# Editing a nanobody against an aldehyde-activating protein

The target is an aldehyde-activating protein from Pseudomonadota.

Target sequence: MAFDGSCHCGAVSFTVDADLPTEAVSCNCSICRRNGALLAFFPATAFTLKGGDKLSTYTFNSHKIKHMFCQTCGVEPFAMANAPDGTEMRAINLRAVPASDLDALTLKHFDGASK

Starting nanobody, numbered sequentially along the chain: QVQLVESGGGLVQAGGSLRLSCAVSGRISRSYPIGWFRQAPGKEREFVATIVEKYDLRLYADSVKGRFTISRDTAKNMVFLQMNSLKIEDTALYYCAVLRSNLLIFLQEPEEYNYWGQGTQVTVSS

Computed backbone of the complex, before any changes:
């Protein structure tokens, strides 16, 4: 199955070749507490992007996670990171996925602030 | 209800090989991680390897990279761990486990896995 997402203005959109998640990570780190991202993770091979030239990249701390924001509307539709084995991953912000029922998600709380 | 049965453990000399098998009863999504963990006496259970078939995603502990290979035969509902170049420090009880989630994170954390087998003993002698 597949699901779609986008920033608010539509300039950046994506498709993930995966079943729609029923769980998400809610991280309390400095950026996630500000933007409220609800994250699910998939390999880059399952991810297809349109409008990549309309994104800005933001990094901080160890600079290992690339937070991708729409240049126009400021929404973060996804982030890029590597799994421990080096596999390229995409952290999908489920708030950018219209098909996701955000109130029904089971949240796994991750303590990123203590790092 | 998912049940897991490991087999293939035994006594082997250092430098040798063993192949562990995990028979999975019940239906498991191809998106769910299935992994191997191990526990030596007096130590915490530790991550060895995990596979997510849908994405051909395979993760290994640093201590086993290049020596161990995880694979899955979906038609037979089996997961395998091929262990080559075995070392004395690989001696442990090896567990198969399933993480019933497609939220592909924390895959190396044993406390995240929902279903566990009884384990199969691997003993590596000098």
């Amino acid at each position: 199955m597949a699901f779609d997402g986008s920033c608010h203005c539509g300039a950046v959109s994506f498709t993930v070749d995966a079943d729609l998640p029923t769980e998400a990570v809610s991280c309390n780190c400095s950026i996630c507490r500000r933007n409220g991202a609800l994250l699910a993770f998939f390999p880059a091979t399952a991810f297809t992007l349109k409008g990549g030239d309309k994104l800005s990249t933001y990094t901080f701390n160890s600079h290992k996670i690339k937070h991708m924001f729409c240049q126009t509307c400021g929404v973060e539709p996804f982030a890029m990171a590597n799994a421990p084995d080096g596999t390229e991953m995409r952290a999908i912000n489920l708030r950018a996925v219209p098909a996701s029922d955000l109130d029904a998600l089971t949240l796994k709380h991750f303590d990123g602030a203590s790092k | 209800q998912v049940q897991l049965v490991e087999s293939g453990g035994g006594l082997v000399q250092a430098g040798g090989s063993l192949r562990l098998s995990c028979a999975v009863s019940g239906r498991i999504s191809r998106s769910y991680p299935i992994g191997w963990f191990r526990q030596a006496p007096g130590k915490e259970r530790e991550f060895v390897a995990t596979i997510v078939e849908k994405y051909d995603l395979r993760l290994y502990a640093d201590s086993v990279k290049g020596r161990f290979t995880i694979s899955r035969d979906t038609a037979k509902n089996m997961v395998f761990l091929q262990m080559n170049s075995l070392k004395i420090e690989d001696t442990a009880l090896y567990y198969c486990a399933v993480l019933r989630s497609n939220l592909l994170i924390f895959l190396q954390e044993p406390e995240e896995y929902n279903y566990w087998g009884q384990g199969t003993q691997v003993t590596v002698s000098s």

All structures and binding effects here are computed predictions, not experimental results.

## Step 1: E112D

Binder E112, in CDR3, forms a salt bridge with target K108. What happens with a shorter acid?

The variant scores below the starting design, which remains the reference. It has no reliable pose, but aspartate may lack the reach to pair with the lysine.

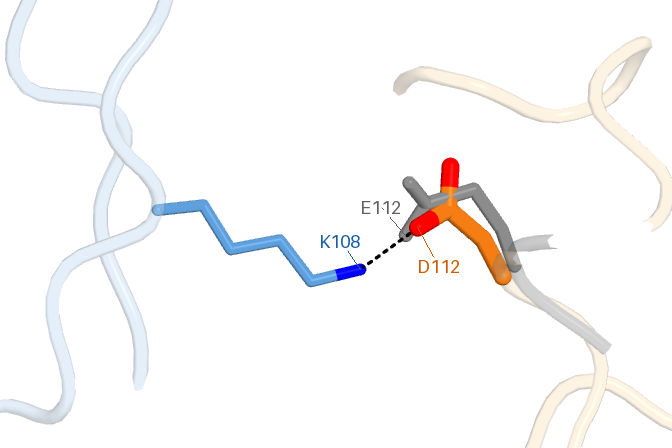
E112D beside target K108, with the old side chain gray, the new one orange and target residues blue. The close-ups each come from a single predicted structure, whose polar contacts are dashed; the description keeps to bonds found in a majority of the models.

## Step 2: K54W+F106L

Binder K54 in CDR2 grazes target M1, D17 and A18, while binder F106 in CDR3 rests on target F110. How do tryptophan and leucine fare?

They come out far behind in the prediction. The binder cannot be placed with confidence, and neither edit can be blamed individually.

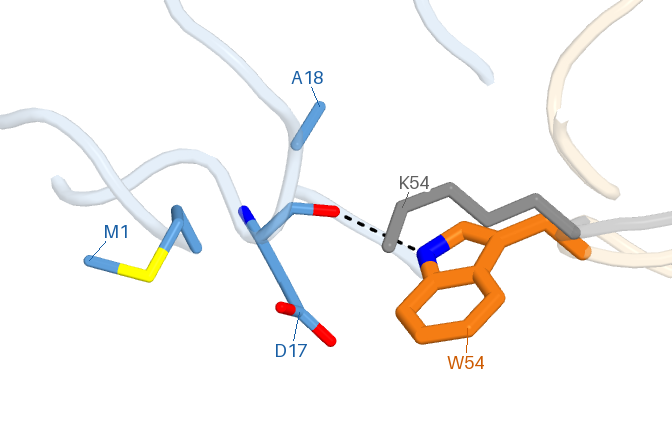
K54W near target M1, D17 and A18.

## Step 3: S101Y

Binder S101, in CDR3, hydrogen-bonds to target E23. What does tyrosine do here?

It is expected to reduce affinity. Y101 lies against E23 without the hydrogen bond, and binder L103 leaves target K108. Despite new polar contacts elsewhere, a small hydroxyl side chain seems to suit this acid better.

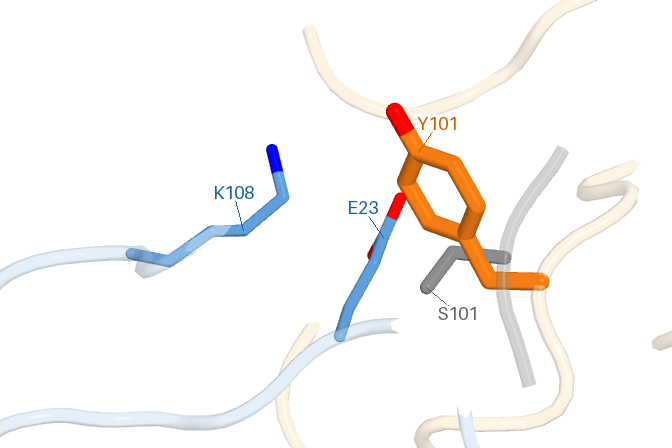
S101Y with target E23 and K108.

## Step 4: I105M

Binder I105, in CDR3, sits against target F41. What changes with flexible methionine?

The variant scores about level with the reference and is not kept. M105 touches target V25, F41 and F110, and binder F106 reaches target K108, but the extra contact brings no clear benefit.

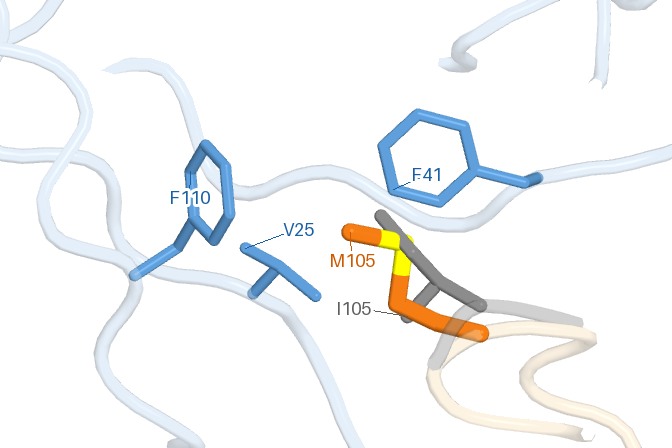
I105M among target V25, F41 and F110.

## Step 5: L104N

Binder L104, in CDR3, lies against target F41 and P43. How does a polar amide compare?

L104N is a better predicted binder and becomes the reference. N104 still touches F41 and hydrogen-bonds to its backbone, as does the backbone of binder L103, which leaves target K108. Satisfying the backbone of this target strand probably explains the gain.

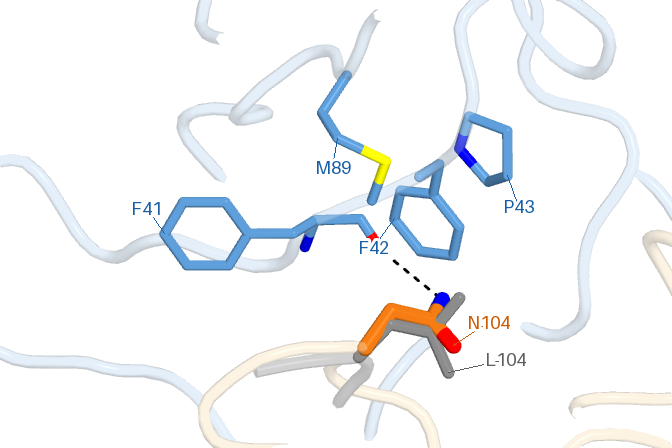
L104N with target F41, F42, P43 and M89.

## Step 6: Y55N+L57H

In CDR2, binder Y55 contacts target A18, P43 and A46, and binder L57 contacts target T87. What if both become more polar?

The pair is far inferior by the score, and no dependable pose emerges. Lost nonpolar packing is a plausible cause, though the two effects cannot be separated.

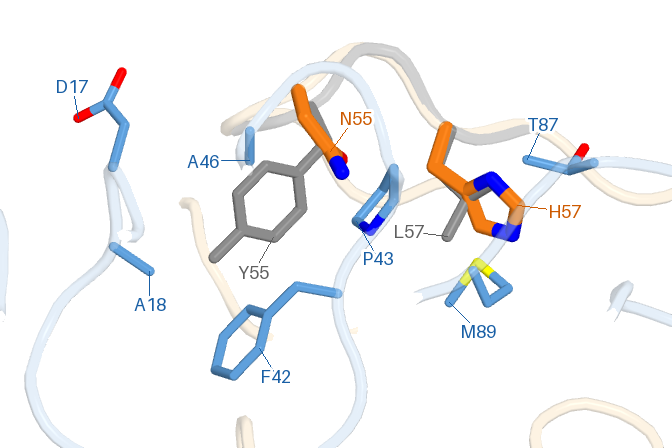
Y55N+L57H laid onto the earlier design's pose, with target D17, A18, F42, P43, A46, T87 and M89.

## Step 7: K54R+N104I

Binder K54 only brushes target D17 and A18, and binder N104 bonds to the backbone of target F41. What do arginine and isoleucine make of these sites?

Together they come out ahead in the prediction, and both enter the reference. R54 forms salt bridges with target D17 and D19, bonds to the M1 backbone and rests on A18. I104 pairs backbone to backbone with target F41 and contacts F42, P43 and M89. Binder Y55 and N102 also gain hydrogen bonds to the backbones of target D17 and D19, respectively.

Arginine's broad charged group plausibly suits the neighboring acids, and isoleucine the nonpolar patch, but this step cannot divide the credit.

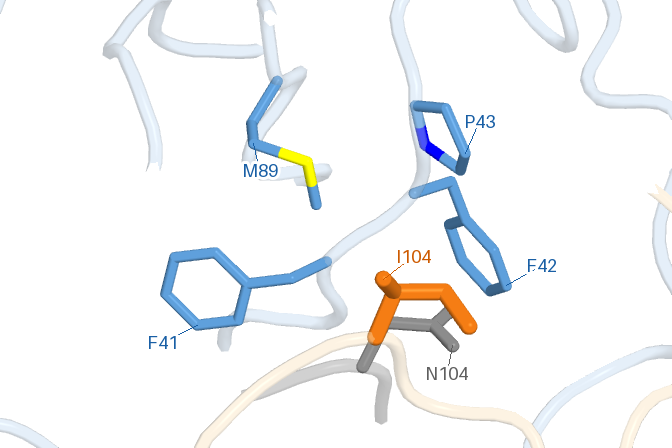
N104I with target F41, F42, P43 and M89.

## Step 8: L57W

Binder L57 now hardly reaches target T87. What follows from a much larger side chain?

The design scores far below the reference. W57 contacts target A83, T87 and M89 and hydrogen-bonds to D85 and T87. However, binder Y55 and N102 lose their bonds to the target backbone, and binder L103 leaves target P21. The bulky ring may gain its contacts by shifting the rest of the interface.

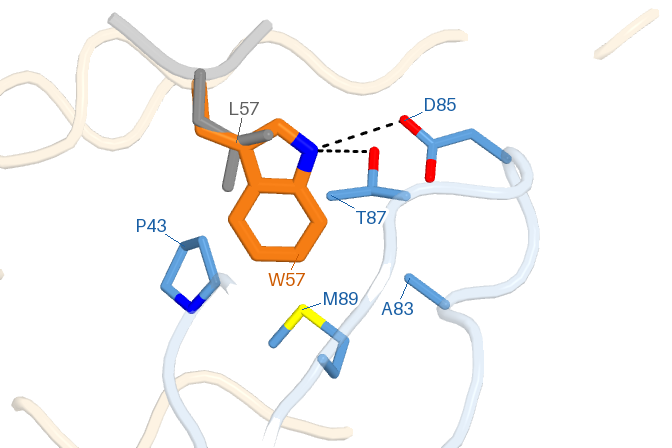
L57W with target P43, A83, D85, T87 and M89.

## Step 9: Y55F

Binder Y55 bonds to the backbone of target D17 and leans on P43 and A46. What does removing its hydroxyl do?

Y55F is a much poorer predicted binder. The ring touches target A18, F42, P43 and A46, but the D17 bond is gone, as is binder I104's backbone bond to target F41. The hydroxyl likely helps hold the binder in position.

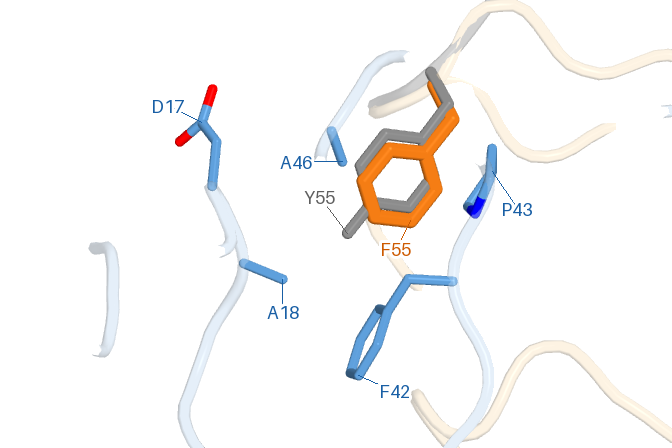
Y55F with target D17, A18, F42, P43 and A46.

## Step 10: L59I

Binder L59, in CDR2, rests against target D85. Does moving the side chain's branch point matter?

L59I scores above the reference and is carried forward. I59 touches the same D85 and no other contact changes, so the contacts do not explain the gain.

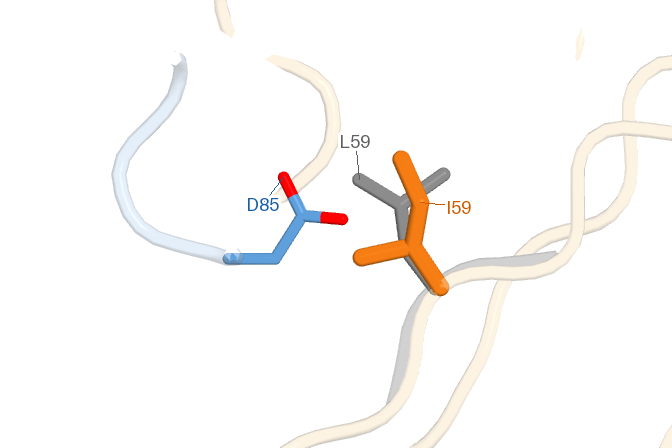
L59I beside target D85.

## Step 11: L57W

With I59 in place, binder L57 skims target P43 and T87. How does tryptophan fare in this setting?

Again it is expected to reduce affinity sharply. W57 bonds to target D85 and T87, while binder Y55 loses its bond to target D17 and binder L103 leaves target P21 and A40. The recurring losses suggest that bulk here displaces more valuable contacts.

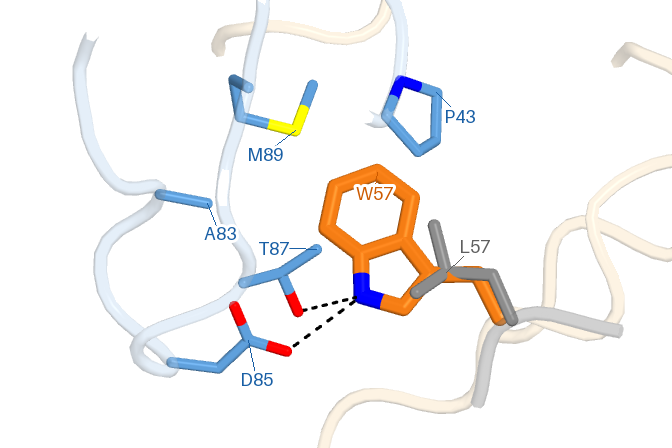
L57W among target P43, A83, D85, T87 and M89.

## Step 12: I104N

Binder I104 shares a backbone bond with target F41 and contacts F42, P43 and M89. What if asparagine returns while R54 stays?

The variant is inferior by the score, so isoleucine itself contributes in this background. Binder N104 and L103 bond to the F41 backbone, but binder R54 loses its salt bridge to target D19, and binder Y55 its bond to target D17.

Since asparagine outscores leucine in step 5, hydrophobicity alone is an unlikely explanation. Isoleucine seems to combine backbone bonding with nonpolar packing.

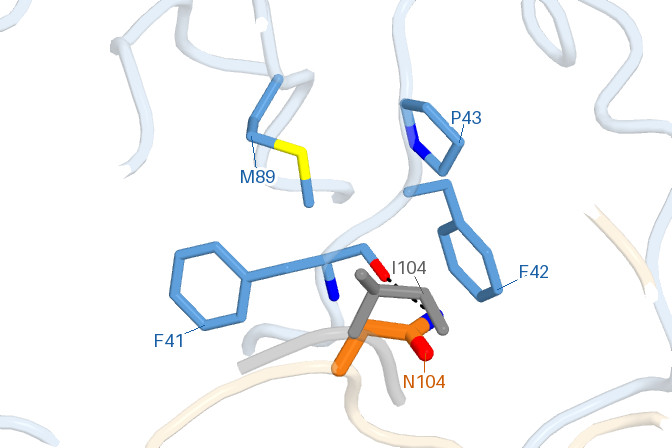
I104N with target F41, F42, P43 and M89.

## Step 13: Y55F

Binder Y55 still bonds to the backbone of target D17 and touches P43 and A46. How does phenylalanine compare alongside I59?

The prediction puts it far behind. The ring contacts target A18, F42, P43 and A46 without bonding to D17, and binder N102 loses its bond to target D19. The missing D17 bond, shared with step 9, is the likeliest cause.

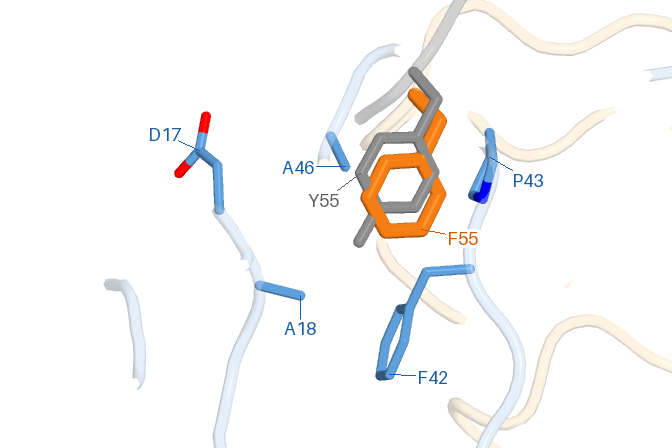
Y55F beside target D17, A18, F42, P43 and A46.

## Step 14: Y55F+I104N

Binder Y55 and I104 bond to the backbones of target D17 and F41, respectively. What happens when both change together?

The pair scores below the reference, though less severely than Y55F alone. Binder N104 and L103 bond to the F41 backbone, and binder R54 gains a bond to the D17 backbone while losing its salt bridge to target D19. This rearrangement may partly offset the missing hydroxyl, as the two penalties do not simply add.

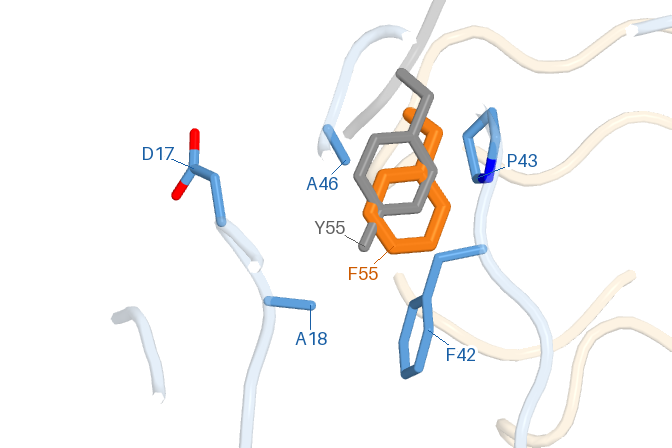
Y55F near target D17, A18, F42, P43 and A46.

## Step 15: Q108L

Binder Q108, in CDR3, makes only glancing contact with target P84 and D85. What does a nonpolar side chain bring?

It makes a much poorer predicted binder. L108 settles against P84, but binder Y55 and N102 lose their bonds to the target backbone, and binder L103 leaves target P21. As with L57W, closer contact with this target loop may pull the binder out of position.

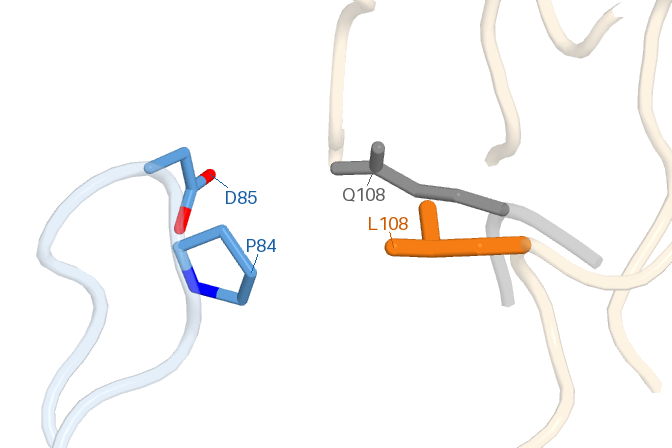
Q108L beside target P84 and D85.

## Step 16: N102T

Binder N102, in CDR3, hydrogen-bonds to the backbone of target D19. How does threonine behave there?

N102T comes out behind in the prediction. T102 bonds to target E23 instead, and binder R54 loses its links to target M1, A18 and D19. The change of partner appears to loosen the network around D19.

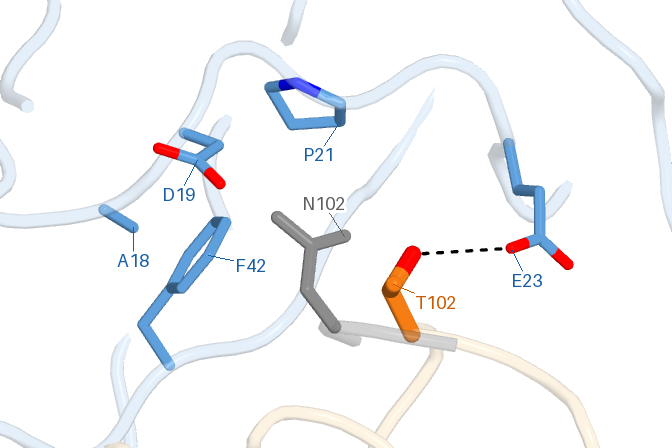
N102T with target A18, D19, P21, E23 and F42.

## The final design: K54R+L59I+L104I

The best design is the reference set in step 10, which scores far above the start and has a confidently predicted interface.

Final sequence: QVQLVESGGGLVQAGGSLRLSCAVSGRISRSYPIGWFRQAPGKEREFVATIVERYDLRIYADSVKGRFTISRDTAKNMVFLQMNSLKIEDTALYYCAVLRSNLIIFLQEPEEYNYWGQGTQVTVSS

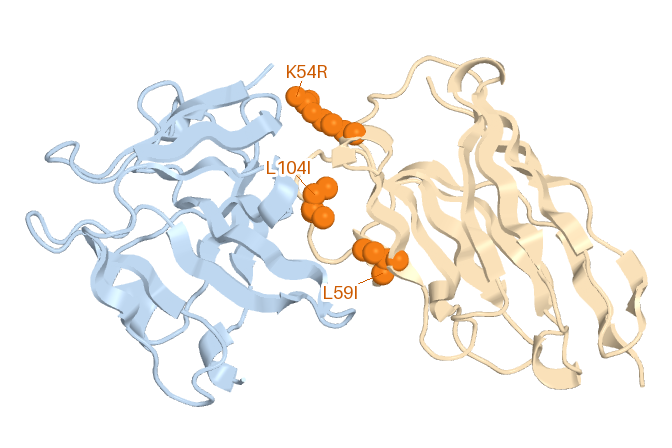
The final complex, with the target pale blue, the binder pale orange and side chains that differ from the start as orange spheres.

## What this target wants from a binder

In the binder's CDR2, the predictions favor arginine at 54 facing target D17 and D19, although that edit is never tested alone. They favor tyrosine at 55, with its hydroxyl available to the D17 backbone, and isoleucine at 59 against target D85.

In CDR3, they favor isoleucine at 104, pairing with the backbone of target F41 and covering F42, P43 and M89. Among the polar positions, small S101 suits target E23, the amide of N102 suits the backbone of target D19, and the long acid E112 suits target K108. Binder L103, I105 and F106 supply nonpolar packing, with methionine tolerated at 105.

The predictions disfavor tryptophan at binder position 57, leucine at 108 and phenylalanine at 55, along with the pairs K54W+F106L and Y55N+L57H. Above all, they argue against adding local contacts at the expense of the hydrogen bonds around target D17 and D19.